The target was a bacterial cupin type-2 domain-containing protein.

Target sequence: MSTDVFVIDEAVDWQDLGAGVRRKILGHNDAMMMVRVEFETGAIGPQHRHPHVQCAVVEKGAFDVTIEGVTRRLGTGDGYMVPSNVLHGVVALEPGVLLDIFTPPREDFLA

Starting minibinder sequence: GRELERLFDRAAAGFLRDMEEIAARPGLSDEARRAAFRELQEYYARQMVVMAKELRKVIGDREKFRRLLQRYLRAEVRYADLMDKYGGENPQ

Co-folded model of the target and the binder:
């Protein structure tokens, strides 16, 4: 099922994921999903992999982003691309926000 | 300061140790191992975030703080490897 074509941030509730991370599923359709993730300082997006291709933009803050063992520090406006099934994770170096896009949609988030 | 850094490092080491104990435990199904690894990760991640926030307040050098976090990240990489090994999917 698809969400509205207009995404209104204030209309979407946060889901607390614990350990200093919370997320908003901003929108999705059959092709892709847009997710905003907020991190406290030191919070970790654990190293993991999934078949979904992912890209992300740092909306706020600074992160160490590790993709296939290579780590880069990224700040606001920077981003990254994660191919299918590639190990990746992030650490927030200060309070931060990532905007993530997945294709296909992360249906596991829709339970 | 330095006491909190030691506590942080002990927690990271504890996470690694506890995962290896579960990995070596006989008689567990793959699903049971994954569930146990997830419980450990959730437990340690909550504590590590609390400690990291306090450490950021007292460690002014951003590179020192970054290197401290990287030591904990080794445990998270091990977690990811174990979840893969037992056919698991990380819930990210």
């Amino acid at each position: 099922m698809s969400t509205d074509v207009f995404v209104i941030d204030e209309a979407v509730d946060w889901q607390d994921l614990g350990a200093g991370v919370r997320r908003k599923i901003l929108g999705h359709n059959d092709a892709m999903m847009m997710v905003r993730v907020e991190f406290e300082t030191g919070a970790i997006g654990p190293q993991h992999r999934h078949p979904h291709v992912q890209c992300a933009v740092v909306e706020k803050g600074a992160f160490d982003v590790t993709i296939e063992g290579v780590t880069r520090r990224l700040g606001t406006g920077d981003g990254y691309m994660v191919p299918s099934n590639v190990l990746h994770g992030v650490v927030a170096l200060e309070p931060g926000v990532l905007l993530d896009i997945f294709t296909p949609p992360r249906e596991d988030f829709l339970a | 300061g330095r006491e909190l850094e030691r506590l942080f490092d002990r927690a990271a080491a504890g996470f690694l140790r506890d995962m290896e104990e579960i990995a070596a435990r006989p008689g567990l199904s793959d699903e049971a191992r994954r569930a146990a690894f997830r419980e450990l990760q959730e437990y340690y991640a909550r504590q590590m975030v609390v400690m990291a926030k306090e450490l950021r307040k007292v460690i002014g050098d951003r590179e020192k703080f970054r290197r401290l976090l990287q030591r904990y990240l080794r445990a998270e990489v091990r977690y990811a490897d174990l979840m893969d090994k037992y056919g698991g999917e990380n819930p990210q």

All structures and binding outcomes here were predicted from models of the complex, not measured.

## Variant 1

I'd call V49T, V77Y and D84Q a large loss in predicted binding against the start. Binder Val49, on helix 2, had rested against target Ala43. On helix 3, Val77 had met target Gln47, and Asp84 had formed a salt bridge with target Arg49. The variant could not be placed reliably, so its contacts were unknown; lost charge or added bulk may have contributed. The start remained the running best.

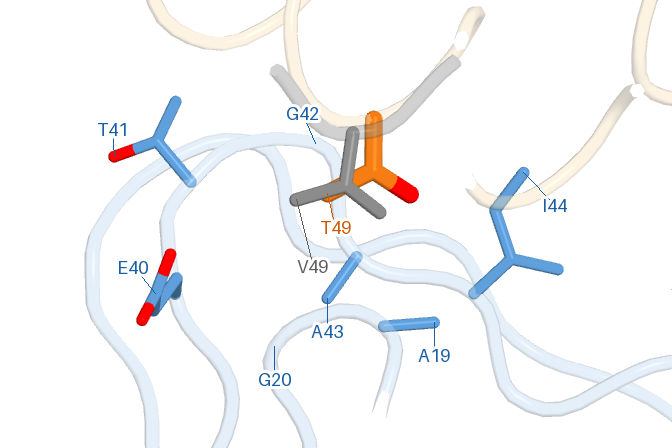
V49T is shown near target Glu40, Thr41 and Ala43, with the old side chain gray, the new one orange and target residues blue. In every panel, a dashed line is a polar contact in that particular model; some don't hold up in repeat predictions, and the text doesn't count them.

## Variant 2

At a glance, K53R with R62E seemed to help predicted binding. On binder helix 2, Arg53 kept the lysine's salt bridge to target Glu40. On helix 3, reversing the charge at position 62 switched its target partner from Glu94 to Arg73, which gave up its bridge to binder Glu63. The new glutamate lay near the like-charged target Glu94, but a close approach of charges between binder Arg66 and target Arg73 disappeared. Better overall charge pairing was a plausible explanation. Both replacements were carried forward.

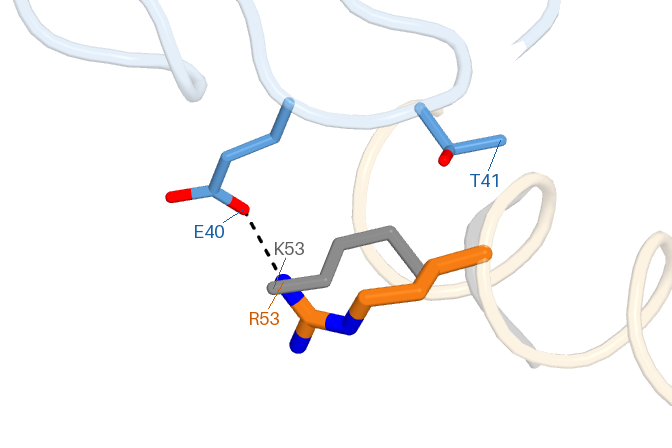
K53R is shown beside target Glu40 and Thr41.

## Variant 3

When R66E, A80Y and P91Q were introduced, the predicted verdict was severe impairment. Binder Arg66, on helix 3, had paired with target Asp64 while lying against target Arg73 and Leu93, so a glutamate there could have turned attraction into repulsion. Binder Ala80 had touched target Gln47, whereas loop residue Pro91 had no steady partner. No dependable complex emerged to test that explanation.

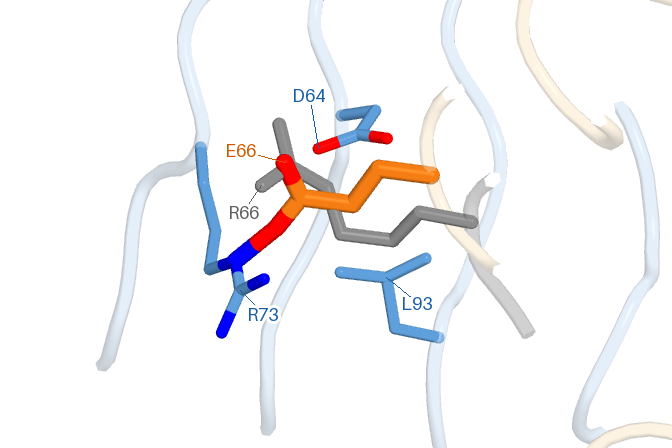
R66E is shown with target Asp64, Arg73 and Leu93.

## Variant 4

R46Y, F65Y and R66F greatly weakened predicted binding. Binder Arg46 had only grazed target Ala19, but Phe65, on helix 3, had leaned on target Thr41 and Leu93. Tyrosine added a hydroxyl to that ring, while phenylalanine at binder position 66 could not form the bridge to target Asp64. Either might have mattered, though the variant's placement was uncertain.

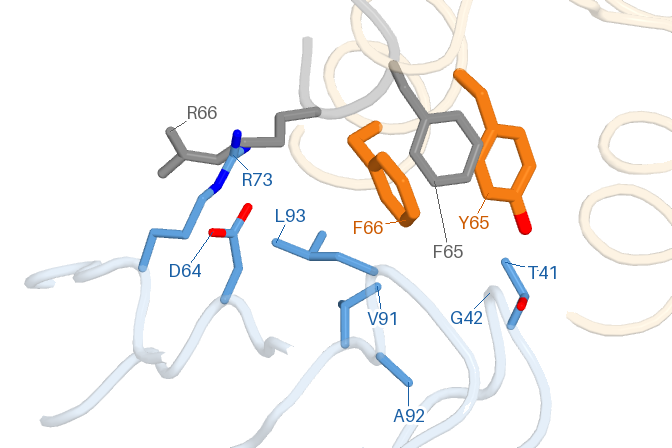
R66F and F65Y are shown near target Thr41, Asp64, Arg73 and Leu93.

## Variant 5

I'd rate R46M, R66Y and E89R a heavy loss for modelled binding. Binder Arg46 had been marginal to the interface, and Glu89, in the binder's terminal loop, had made no lasting contact. Suspicion therefore fell on exchanging the charged partner of target Asp64 for a neutral ring, although no trustworthy pose was available to check this.

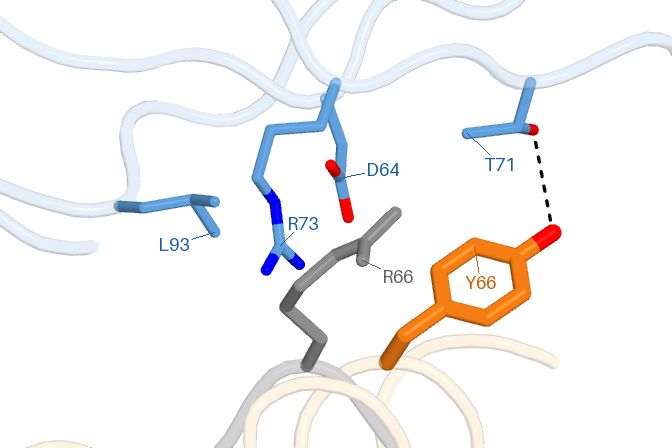
R66Y is shown with target Asp64, Thr71, Arg73 and Leu93.

## Variant 6

On a quick reading, R53N, R66Y and Q92I seemed to hurt predicted binding badly. The binder lost the arginines that had paired with target Glu40 and Asp64, along with the terminal glutamine that had touched target His48. The new contacts were unresolved, but neutral side chains presumably suited those acidic partners less well.

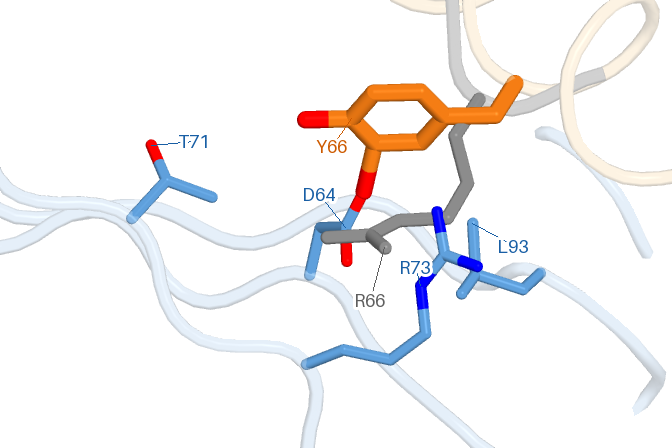
R66Y is shown among target Asp64, Thr71, Arg73 and Leu93.

## Variant 7

With E76V and Q92M introduced, the computed verdict was much poorer binding. Binder Glu76, on helix 3, had lain against target Ile44, and binder Gln92 against target His48. Valine might seem a natural partner for isoleucine, but it is shorter than glutamate and less favorable in a helix. Without a reliable pose, that explanation stayed tentative.

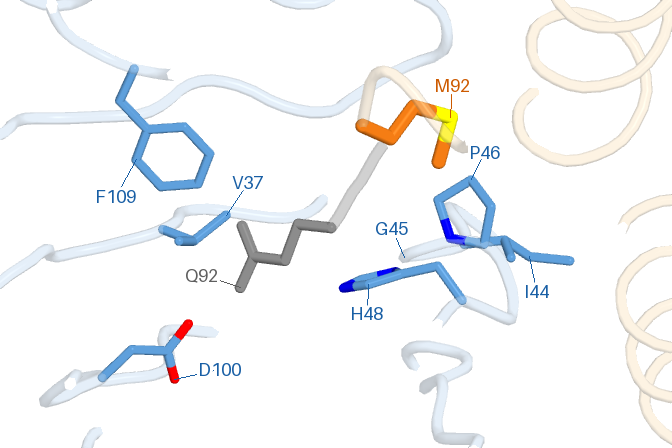
Q92M is shown near target Pro46 and His48, with the variant laid onto the earlier design's pose.

## Variant 8

G1M, Q41H and Y72F greatly improved predicted binding. On binder helix 2, Gln41 had just brushed target Pro46, whereas His41 settled against both Ile44 and Pro46 of the target. On helix 3, Phe72 kept the contact with target Ile44 without tyrosine's hydroxyl. Binder position 1 had no steady contact before or after.

Elsewhere, binder Met48, Val49 and Ala52 gained contacts with target Ile44, Glu40 and Thr41, respectively, while binder Val49 left target Ala19 and binder Val77 left target Gln47. Closer seating of helix 2 probably helped, though no single replacement could be credited. All three were carried into the new running best.

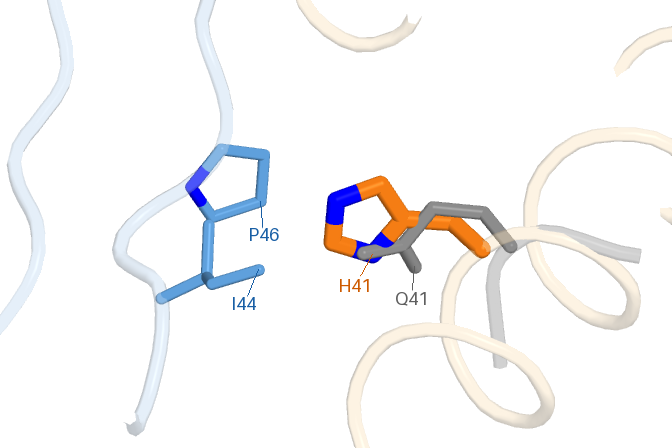
Q41H is shown beside target Ile44 and Pro46.

## Variant 9

I'd call M48R with F65E a major loss in predicted binding. Binder Met48 had covered target Ile44, and binder Phe65 had met target Thr41 and Leu93. Both replacements put charges where nonpolar side chains had been, and burying a charge is costly. That was a likely cause, although the model gave no dependable arrangement.

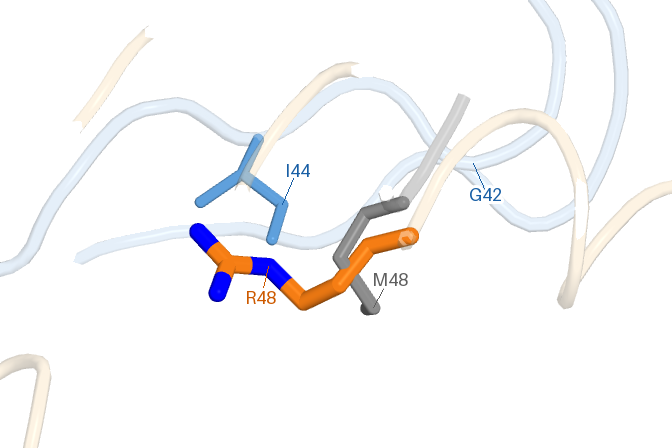
M48R is shown with target Gly42 and Ile44.

## Variant 10

At first sight, E42L with A52Y seemed to hurt modelled binding severely. On binder helix 2, Leu42 made firmer contact with target Ala19 than the glutamate had. Binder Ala52 had sat against target Thr41; the tyrosine instead reached target Val91 and hydrogen-bonded to target Asp64. However, binder Val49 and Phe65 lost contact with target Glu40 and Thr41, respectively. The large ring may have made its contacts at its neighbors' expense.

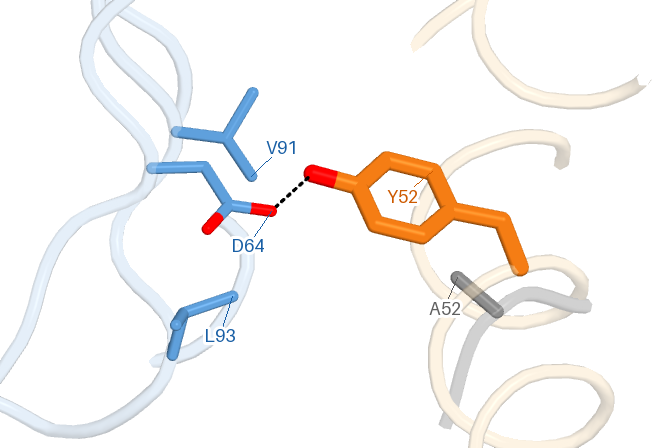
A52Y is shown with target Asp64, Val91 and Leu93, with the old binder laid onto the new pose.

## Variant 11

Once E76M and D84T were introduced, the predicted verdict was strong impairment. In the running best, binder Glu76 touched target Ile44 and hydrogen-bonded to the backbone of target Gln47, while binder Asp84 paired with target Arg49. Methionine is a poor hydrogen-bond acceptor and threonine is uncharged, so both polar links were probably compromised. The new geometry remained uncertain.

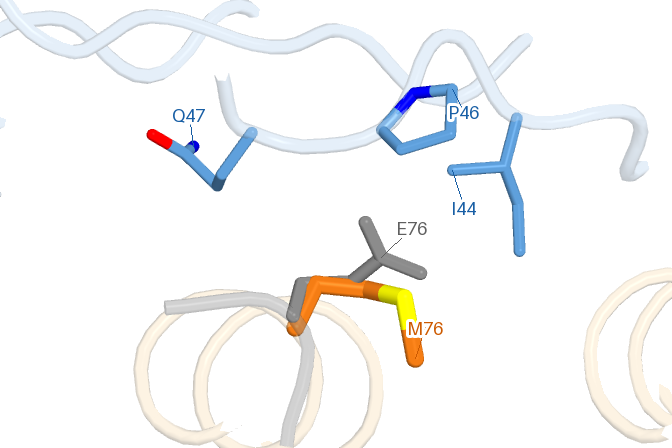
E76M is shown near target Ile44, Pro46 and Gln47.

## Variant 12

R53Y with D84W sharply weakened predicted binding. Bulky aromatics replaced the binder's charged partners for target Glu40 and Arg49. Giving up salt bridges on both helices could explain the result, but the complex was too uncertain to show where the rings went.

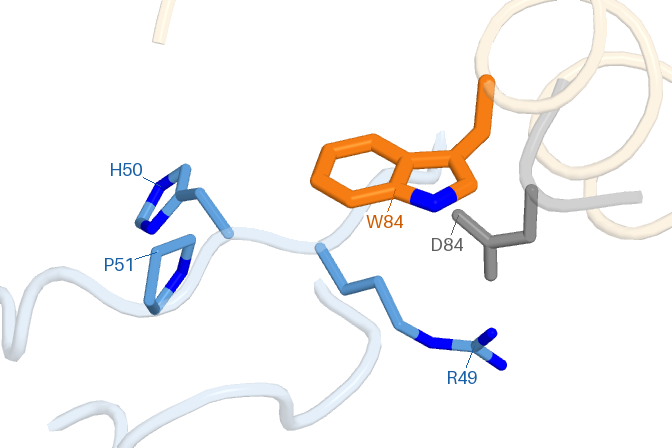
D84W is shown with target Arg49, His50 and Pro51.

## Variant 13

I'd judge R66A with D81F a large loss for computed binding. Binder Asp81, on helix 3, had only skimmed target Arg49, whereas binder Arg66 had bridged to target Asp64. No reliable pose resulted. Since alanine adds no bulk, the recurring trouble at position 66 looked more like loss of arginine than crowding, though the accompanying replacements could also have contributed.

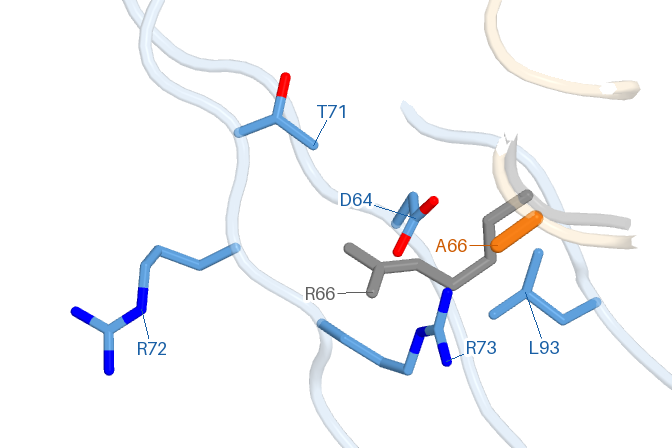
R66A is shown near target Asp64, Arg73 and Leu93.

## Variant 14

In brief, K64A with F65E seemed very harmful to predicted binding. Binder position 64 had no stable target contact in either form. Binder Glu65 traded the phenylalanine's contacts with target Thr41 and Leu93 for a salt bridge to target Arg73. The binder shifted, its Met48 leaving target Ile44 and its Val49 leaving target Glu40 and Ala43. The new charge pair apparently could not repay the lost packing.

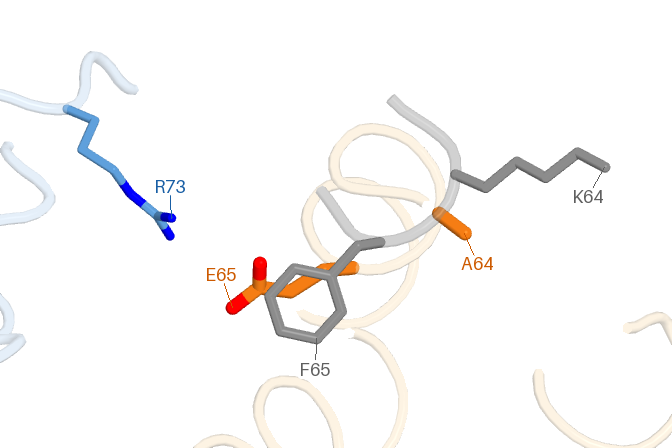
F65E and K64A are shown with target Arg73, with the old binder laid onto the new pose.

## Variant 15

When V49L, E62R and R66Q went in, the modelled verdict was far weaker binding. Binder Val49 had fitted against target Glu40 and Ala43, where leucine would need more room. The other replacements removed the charges that complemented target Arg73 and Asp64. Crowding or poorer charge matching might have been responsible, but the binder could not be positioned with confidence.

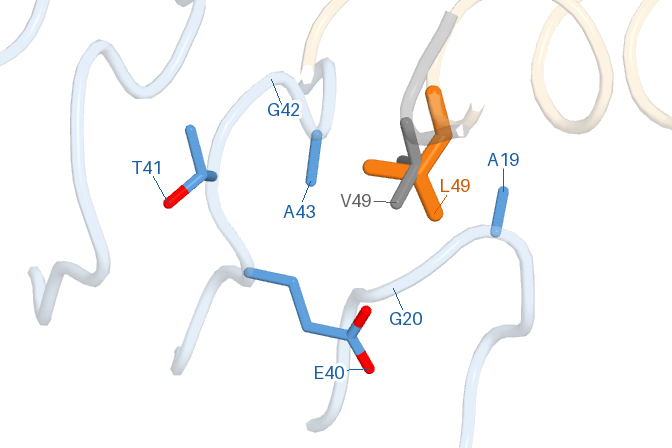
V49L is shown near target Ala19, Glu40 and Ala43.

## Variant 16

H41F, E76H and D84Q weakened predicted binding, plainly but not drastically. Binder Phe41 still met target Ile44 and Pro46. Binder His76 stayed against target Ile44 and Gln47 but lacked the backbone hydrogen bond, and binder Gln84 held target Arg49 by a hydrogen bond instead of a salt bridge. Binder Leu73 also moved from target Gln47 and Thr66 to target Ile44 and Val91. With packing largely preserved, the diminished polar links offered a reasonable explanation.

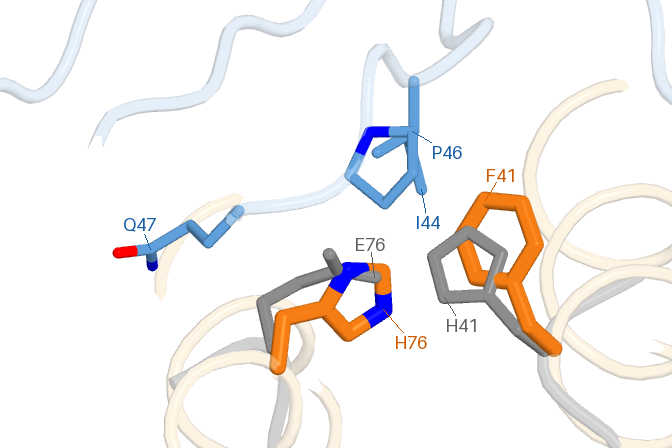
E76H and H41F are shown with target Ile44, Pro46 and Gln47.

## Variant 17

I'd call Q70H with A80H a steep loss in predicted binding. On binder helix 3, Gln70 had hydrogen-bonded to target Asp64, and Ala80 had nestled against target Gln47. Histidine may have had unsuitable geometry at the first site and too much bulk at the second; its actual contacts could not be established.

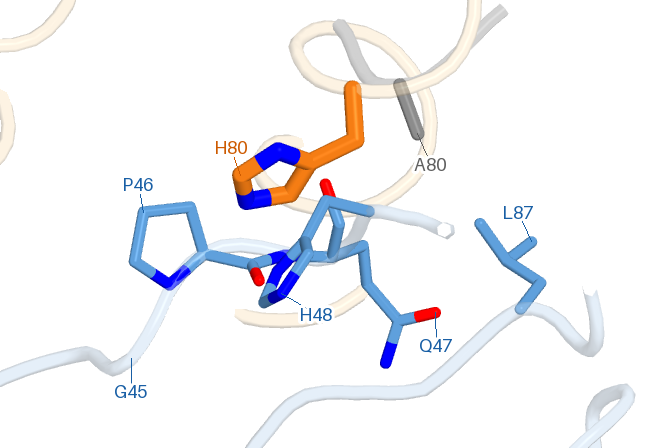
A80H is shown near target Gln47 and Leu87, with the variant laid onto the earlier design's pose.

## Variant 18

On a quick look, M48W with F65W seemed to hurt computed binding greatly. Binder Trp48 still touched target Ile44, and binder Trp65 still touched target Thr41; they also hydrogen-bonded to the target backbone at Gly42 and Leu93, respectively. Binder Leu69 gained target Leu93, but binder His41 lost target Ile44 and binder Ala52 lost target Thr41. The larger rings perhaps unseated helix 2, though the contacts did not fully explain so large a drop.

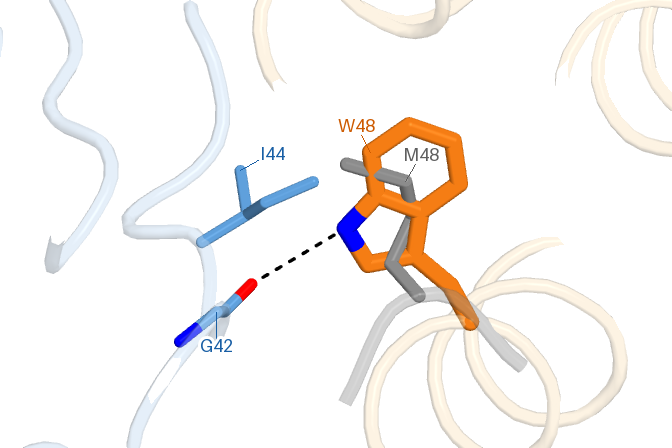
M48W is shown beside target Gly42 and Ile44.

## Variant 19

With H41F, E42M and A45W in place, the predicted verdict was severe impairment. On binder helix 2, His41 had lain against target Ile44 and Pro46. Binder Glu42 had lightly touched target Gly18 and Ala19, and binder Ala45 had grazed target Ala19 and Ile44. No credible pose emerged. Phe41 had kept its contacts in variant 16, making the bulky tryptophan a plausible but unproven cause.

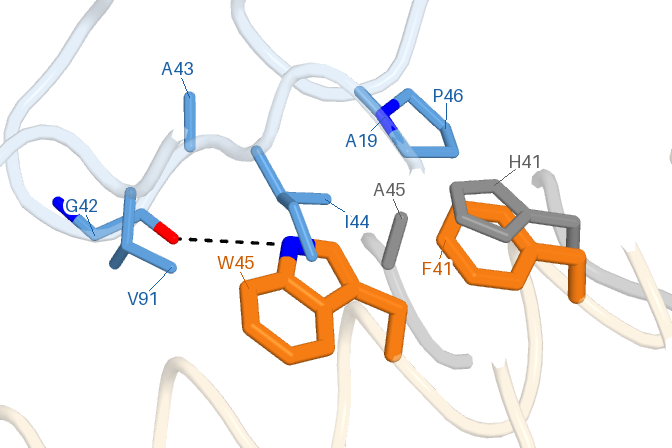
A45W and H41F are shown near target Ala19, Ile44 and Pro46.

## What the predictions favored

The overall best was variant 8, which carried G1M, Q41H, K53R, R62E and Y72F. It had a confidently modelled interface and was predicted to bind far better than the start.

Final sequence: MRELERLFDRAAAGFLRDMEEIAARPGLSDEARRAAFRELHEYYARQMVVMARELRKVIGDEEKFRRLLQRFLRAEVRYADLMDKYGGENPQ

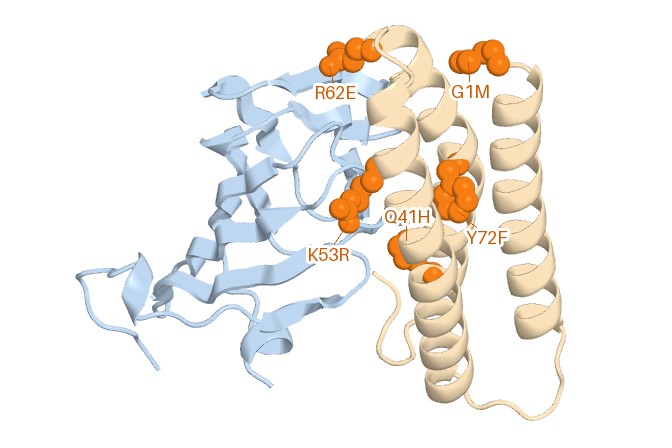
The whole final complex is shown with the target pale blue, the binder pale orange and side chains that differ from the start as orange spheres.

The predictions favored close, largely nonpolar packing from binder helices 2 and 3. Binder His41, Met48 and Phe72 offered rings and a flexible hydrophobic chain to target Ile44, while binder Phe65 covered target Thr41 and Leu93. Compact side chains appeared to suit binder positions 45, 49, 52 and 80.

Around that packing, they favored complementary charges: binder Arg53 for target Glu40, binder Arg66 for target Asp64, binder Glu62 for target Arg73, and binder Asp84 for target Arg49. Binder Gln70 and Glu76 added hydrogen bonds to target Asp64 and the target Gln47 backbone, respectively.

Because replacements always came in groups, each preference remained an inference. Taken together, the predictions argued against removing binder Arg66, neutralizing binder Glu76 or Asp84, putting charges or larger rings at binder positions 48 and 65, and filling the compact positions with bulky side chains, even when doing so offered a new hydrogen bond.